Reading a nanobody interface on a DNA repair methyltransferase

A serine set between two glutamates on a helix is the landmark of this site on the target, methylated-DNA--[protein]-cysteine S-methyltransferase. The binder is a 125-residue nanobody, numbered sequentially rather than by an antibody scheme. All structures and binding outcomes here are predicted, not measured.

Target sequence: MKKFREKVWALLTKIPAGKVTTYREIARKLGKPNSSRAVGNACNANPKAPRVPCHRVVKSSGEVGGYAMGVKNKIERLESEGIRIRHGKVVEFRGLIFRFK

Starting nanobody: DVQLVESGGGLVQPGGSLRLSCAASGFTSSDFFMGWFRQAPGKEREFIGAIRWRSGSTYYADSEQGRFTISRDNSKNTLYLQMNSLRPEDTAVYYCAKNKNYGGPIWDVSSYDYWGQGTLVTVSS

Here is the predicted structure of the unmutated complex.
Amino acid sequence: MKKFREKVWALLTKIPAGKVTTYREIARKLGKPNSSRAVGNACNANPKAPRVPCHRVVKSSGEVGGYAMGVKNKIERLESEGIRIRHGKVVEFRGLIFRFK
Amino acid sequence: DVQLVESGGGLVQPGGSLRLSCAASGFTSSDFFMGWFRQAPGKEREFIGAIRWRSGSTYYADSEQGRFTISRDNSKNTLYLQMNSLRPEDTAVYYCAKNKNYGGPIWDVSSYDYWGQGTLVTVSS
């Protein structure tokens, strides 16, 4: 059986460049809707950033949130993917959300 | 009107080095990306790396890490590609490009709206 963290990392690989998802959406997809903090912890434990793209996970508000290598680095990676960030938030967030199905 | 002109290509032996230049003009903003791409005969254009013009932050394709260095000189509006330890497989036409504002990922050719005409690099003994 896969550990919770490994399930999170597998979902990260599905988020395309130019899109974001949320900690809540990952928690929902895993069938554990109250696990957003645990999803965040799993993202911080990602041994293969940025190839496994935990930088593409943001808060449901559109706020960028934390990143193991610092928020500035996270913003720079998102901007290199064509995502505009202003005042710590994803611009046009609703149009950029990736949802698992 | 943005114009980009590459120079510095030529014939070089394996193991050698070259520095390519991209003279740029016509910028209307200061916060954009410029990229280097190459195209070998019969292949699609391949991303090498990019630089965010305002900050100087650089991004490289995984396959080119360590041999190529991107830099720029703001006072001369010039982008550079330093290529070391060249191999025959590096033979290609090298292009510089400027991205569209929020036009997509910097490694994707479709994210760029201005291109130079290219400079040929041939690596052969």
């Amino acid at each position: 059986m896969k550990k919770f963290r490994e399930k999170v990392w597998a979902l990260l690989t599905k988020i395309p460049a130019g899109k974001v998802t949320t900690y809540r959406e990952i928690a929902r997809k895993l069938g554990k809707p109250n696990s957003s903090r645990a999803v965040g912890n799993a993202c911080n434990a990602n041994p293969k950033a940025p190839r496994v793209p935990c930088h593409r996970v943001v808060k449901s508000s559109g706020e960028v949130g934390g990143y193991a290598m610092g928020v500035k680095n996270k913003i720079e990676r998102l901007e290199s993917e064509g995502i505009r960030i202003r005042h710590g938030k994803v611009v046009e967030f609703r149009g950029l959300i990736f949802r698992f199905k | 009107d943005v114009q980009l002109v590459e120079s510095g290509g030529g014939l070089v032996q394996p193991g050698g080095s070259l520095r390519l230049s991209c003279a740029a003009s016509g910028f209307t903003s200061s916060d954009f990306f410029m990229g280097w791409f190459r195209q070998a005969p019969g292949k699609e254009r391949e991303f090498i790396g990019a630089i965010r013009w305002r900050s100087g932050s650089t991004y490289y394709a995984d396959s080119e890490q360590g041999r190529f260095t991107i830099s720029r000189d703001n006072s001369k509006n010039t982008l550079y590609l330093q290529m070391n330890s060249l191999r025959p497989e590096d033979t290609a036409v090298y292009y510089c490009a400027k991205n569209k504002n929020y036009g997509g990922p910097i490694w994707d050719v479709s994210s760029y709206d201005y291109w130079g005409q290219g400079t040929l690099v041939t690596v052969s003994s």

Each mutant is made from the baseline, the best design so far, and compared with it. The first baseline is the starting nanobody, which has no reliable placement on the target.

How does Y102E, in CDR3, look for binding? Unremarkable, with predicted binding about unchanged. The nanobody finds no convincing pose with either tyrosine or glutamate here, so there are no contacts to interpret. Tyr102 stays.

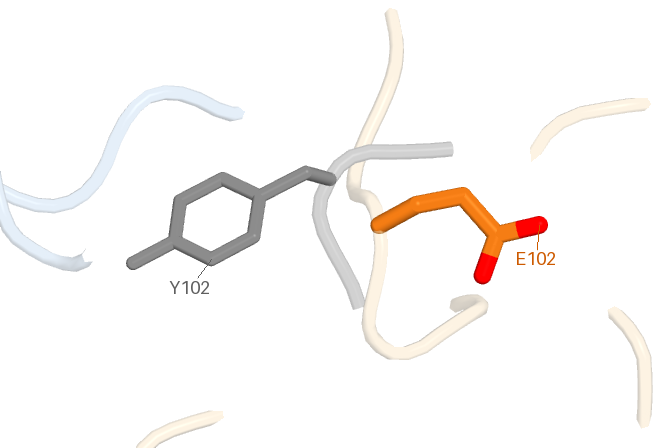
Close-up of Y102E with the old binder laid onto the new pose, old side chain gray and new orange; target residues, blue in close-ups, are too distant to be drawn. The close-ups each come from a single predicted structure, whose polar contacts are dashed; some don't hold up in repeat predictions, and the text doesn't count them.

With N101P, also in CDR3, does the binder become less sticky toward the target? No, it is predicted to become far stickier, and this mutant is the new baseline. A credible pose appears, although Pro101 itself makes no lasting contact with the target. Proline restricts the backbone, so it may help indirectly by favoring a loop shape that fits the site.

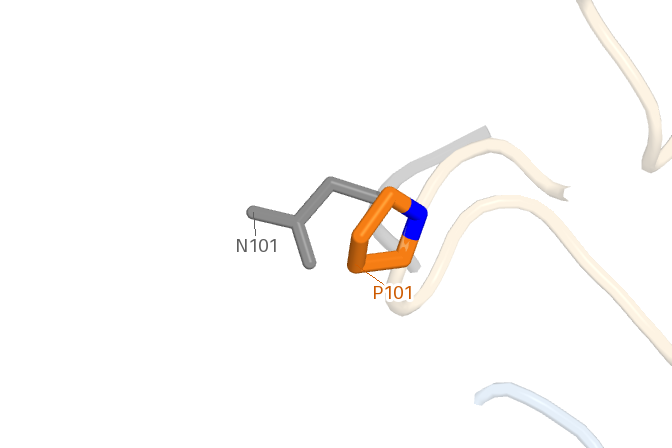
Close-up of N101P, with no target residue near enough to be drawn.

Does I106F, further along CDR3, improve or worsen binding? It greatly worsens predicted binding. Ile106 rests against target Ser80, and their backbones share a hydrogen bond. With phenylalanine, the nanobody can no longer be placed reliably, which suggests that the ring does not fit where the chains approach so closely.

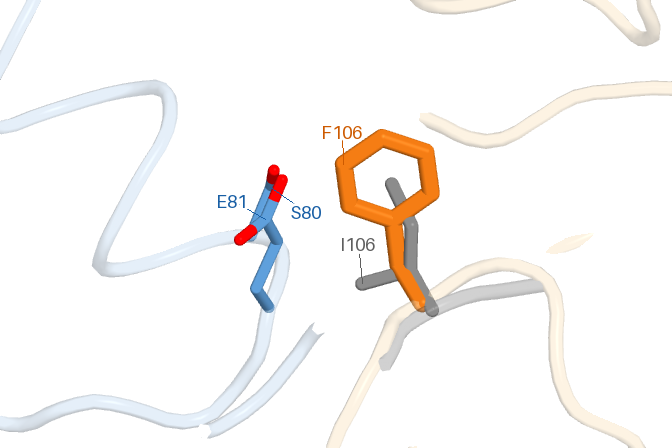
Close-up of I106F, laid onto the earlier design's pose, with target Ser80 and Glu81.

Does N99R, near the start of CDR3, compromise recognition of the target? No, modelled recognition improves, and the baseline now carries both N101P and N99R. Asn99 has no persistent partner, whereas the longer arginine hydrogen-bonds to the backbone of target Glu79. In CDR2, Ser55 and Ser57 gain hydrogen bonds to target Glu76, and Tyr59 settles against target Arg77, while CDR3's Pro105 loses contact with target Ala17. The new anchor may seat CDR2 better along the helix.

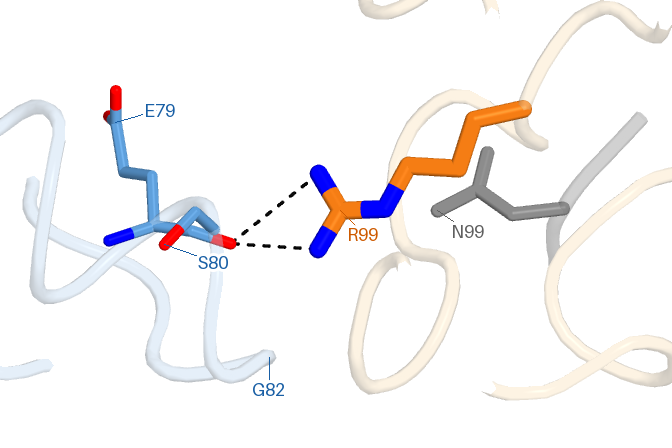
Close-up of N99R with target Glu79, Ser80 and Gly82.

Does the R99K mutant gain or lose affinity? It loses a great deal of predicted affinity. Lysine keeps the charge but gives up the bond to the target's Glu79 backbone and only grazes Gly82. Binder Gly103 gains a backbone hydrogen bond with that glycine, but binder Ser55 loses its bond to Glu76, and Tyr59 leaves target Arg77. Arginine's reach and guanidinium group seem to matter more than charge alone.

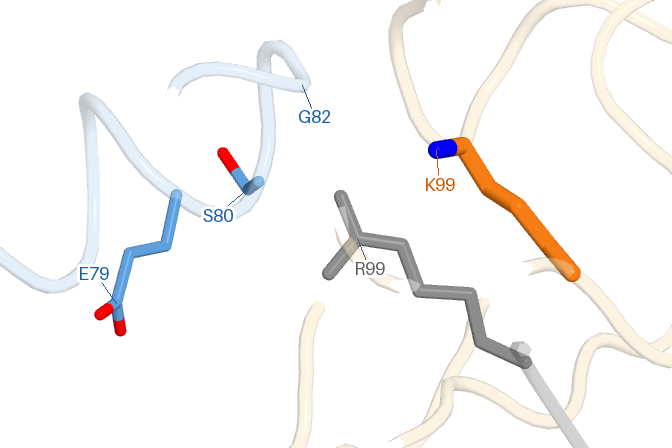
Close-up of R99K with target Glu79, Ser80 and Gly82.

If the CDR2 mutant R52I were built, would it beat the baseline? Probably not; it is expected to fall far short. Arg52 lies against target Glu76 and forms a salt bridge with Glu79. Isoleucine keeps only the packing, and a wholly nonpolar side chain is plausibly a poor neighbor for these carboxylates.

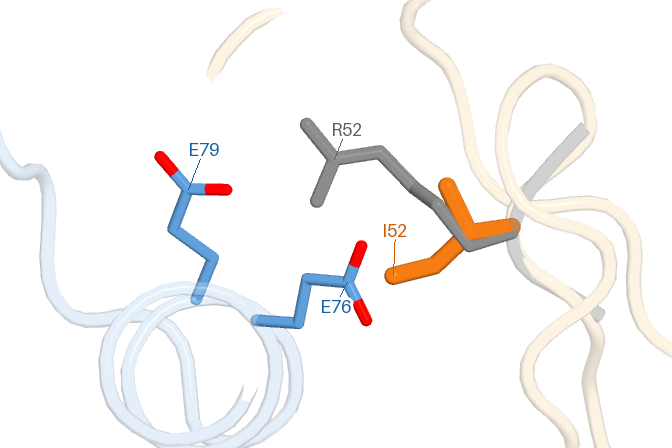
Close-up of R52I with target Glu76 and Glu79.

How does P105I, in CDR3, look for binding? Poor; computed binding deteriorates. Pro105 sits against target Glu81, and isoleucine keeps that contact while also reaching Ala17. The contacts do not explain the loss, though proline's hold on the loop's shape may be worth more than the extra packing.

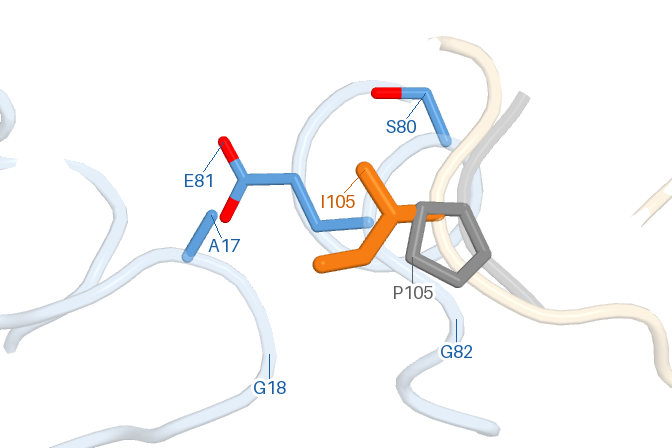
Close-up of P105I with target Ala17, Gly18, Ser80, Glu81 and Gly82.

With S55H, in CDR2, does the binder become less sticky? Yes, far less sticky in the prediction. The Ser55 hydroxyl hydrogen-bonds to target Glu76, which histidine merely brushes. Binder Phe33 and Tyr59 also lose their packing against target Glu79 and Arg77, respectively, so the bulkier ring may unseat a wider stretch of the interface.

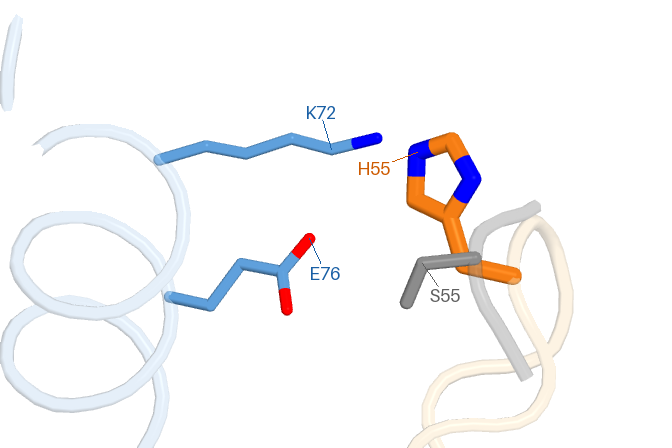
Close-up of S55H with target Lys72 and Glu76.

Does I106A improve or worsen binding? It worsens modelled binding sharply. Isoleucine offers target Ser80 both packing and a backbone hydrogen bond, while the alanine mutant has no dependable pose. Alanine has the same backbone groups, so the larger side chain is probably needed to hold them in place.

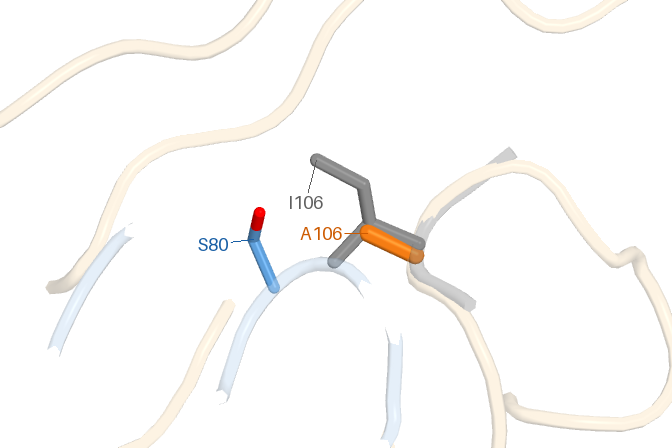
Close-up of I106A with target Ser80.

Does I106V compromise recognition of the target? No, predicted recognition is essentially unaffected. Valine preserves the backbone hydrogen bond and the packing with target Ser80. Like isoleucine it branches at the beta carbon, and the one carbon it lacks appears dispensable. With no clear gain, the baseline keeps Ile106.

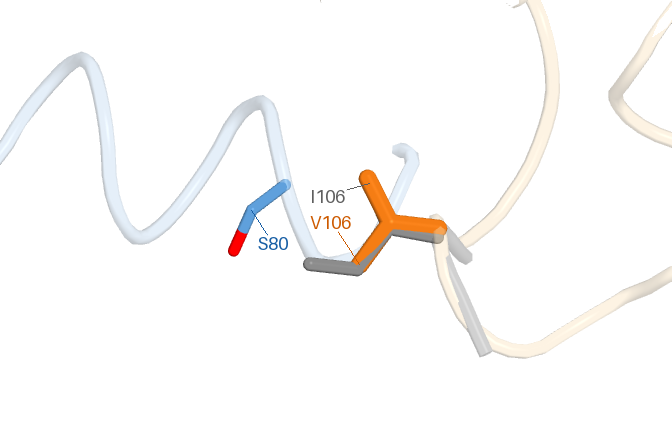
Close-up of I106V with target Ser80.

Does the CDR3 mutant W107Y gain or lose affinity? It is computed to lose affinity. Trp107 spans target Ala17 and Glu81, whereas tyrosine only skims Ala17. The broad indole apparently covers a patch that a single ring cannot.

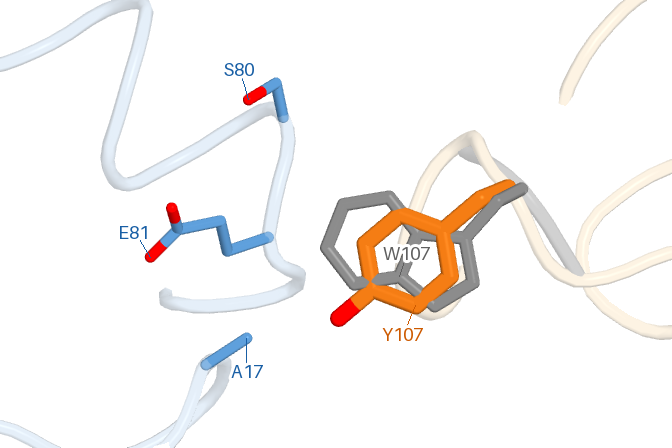
Close-up of W107Y with target Ala17, Ser80 and Glu81.

If R52H were built, would it beat the baseline? Probably not; the two are predicted to be about even, and Arg52 stays. Histidine gives up the salt bridge with target Glu79 but still lies against Glu76 and now hydrogen-bonds to it. Binder Phe33 and Tyr59 also gain packing against Glu76. Set beside R52I, this suggests that the salt bridge is replaceable if another polar bond to the acidic patch takes over.

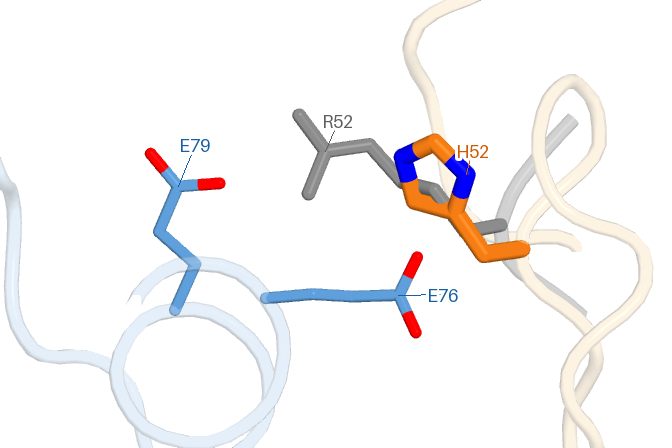
Close-up of R52H with target Glu76 and Glu79.

How does S57Q, in CDR2, look for binding? Very poor; predicted binding deteriorates steeply. Ser57 hydrogen-bonds to target Glu76, while glutamine makes only glancing contact with target Asn73 and Glu76. Glutamine can donate hydrogen bonds too, but its length probably puts the donor in the wrong place.

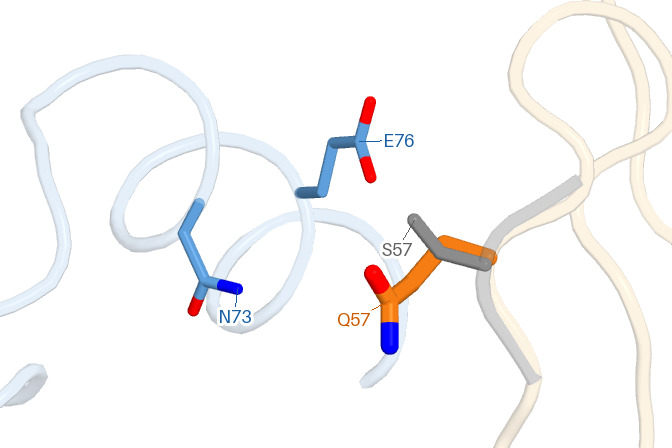
Close-up of S57Q with target Asn73 and Glu76.

With S30D, in CDR1, does the binder become less sticky? No, it is modelled as about equally sticky. Neither serine nor aspartate keeps in contact with the target, so the added charge presumably falls outside the interface. The change is not carried forward.

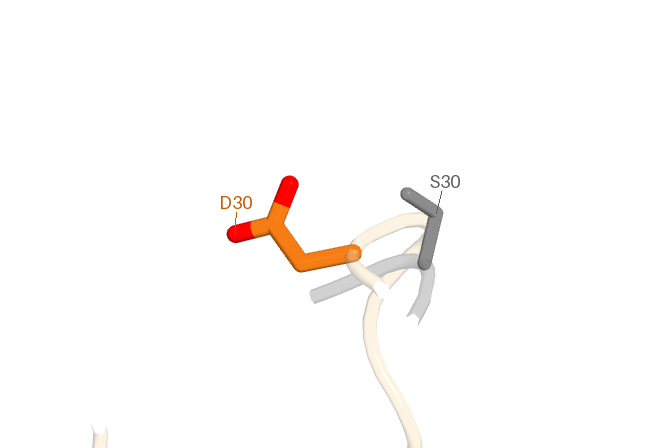
Close-up of S30D, with no target residue near enough to be drawn.

Does I106L improve or worsen binding? It worsens predicted binding by a wide margin. Leucine retains the backbone bond and packing with target Ser80 and adds contact with Gly82, but the pose shifts. Binder Asp31 gains a backbone hydrogen bond and a salt bridge with target Arg84, and binder Phe33 trades Ser80 for Gly82. Meanwhile Ser55 and Ser57 in CDR2 lose their bonds to target Glu76. Moving the branch one carbon outward seems to reposition the nanobody at a cost the new contacts cannot repay.

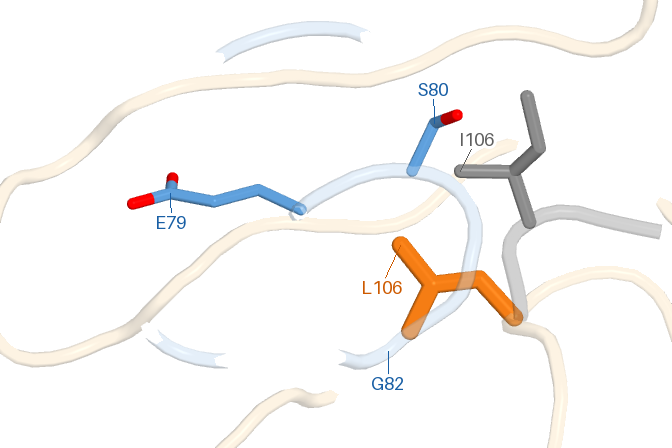
Close-up of I106L with target Glu79, Ser80 and Gly82.

Does I106N compromise recognition of the target? Yes, predicted recognition is compromised. Asparagine keeps isoleucine's backbone bond and packing with target Ser80, so the contacts leave the drop unexplained. Its polarity or its lack of a beta branch may be responsible.

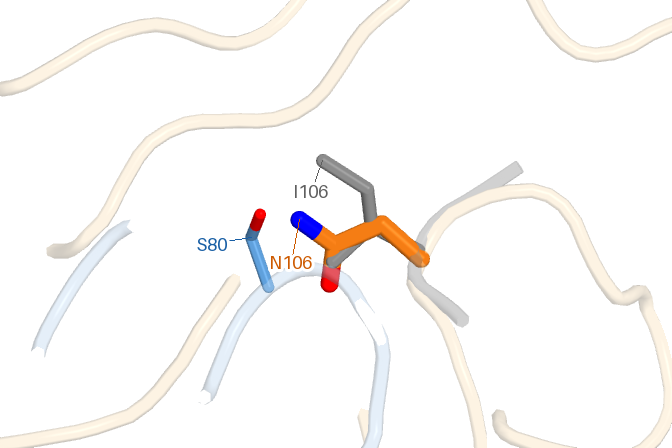
Close-up of I106N with target Ser80.

The best design in the series carries N101P and N99R. It is predicted to bind far better than the start, with moderate confidence in the modelled interface.

Final nanobody: DVQLVESGGGLVQPGGSLRLSCAASGFTSSDFFMGWFRQAPGKEREFIGAIRWRSGSTYYADSEQGRFTISRDNSKNTLYLQMNSLRPEDTAVYYCAKRKPYGGPIWDVSSYDYWGQGTLVTVSS

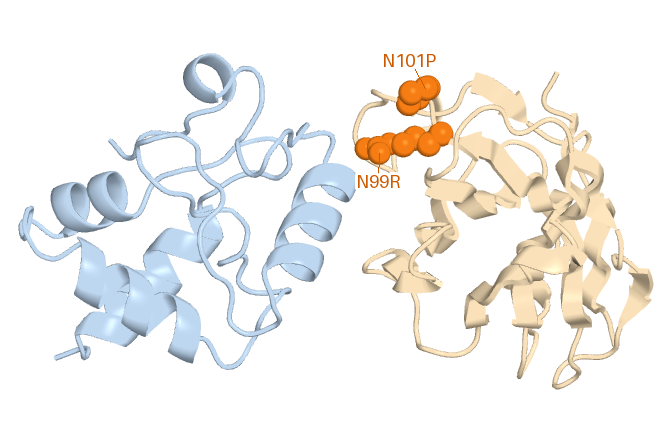
The whole final complex, target pale blue and binder pale orange, with the side chains that differ from the start as orange spheres.

The predictions favor a binder that meets the target helix from Glu76 to Glu81 with well-placed hydrogen-bond donors and closely fitted packing. In CDR2, that means small serines at 55 and 57 for target Glu76, and arginine or histidine at 52. Binder Tyr59 also bonds to Glu76 and lies against Arg77 and Ser80. Binder Phe33 covers target Glu79 and Ser80, and binder Tyr102 meets target Arg84, although none of these aromatics is varied in a reliably posed design.

In CDR3, the predictions favor arginine at 99 to reach the target's Glu79 backbone, prolines at 101 and 105, probably to shape the loop, isoleucine or valine at 106 against target Ser80, and tryptophan at 107 across target Ala17 and Glu81. They disfavor longer side chains at 55 and 57, a nonpolar one at 52, lysine at 99, isoleucine at 105, a smaller ring at 107, and departures from a beta-branched, hydrophobic side chain at 106.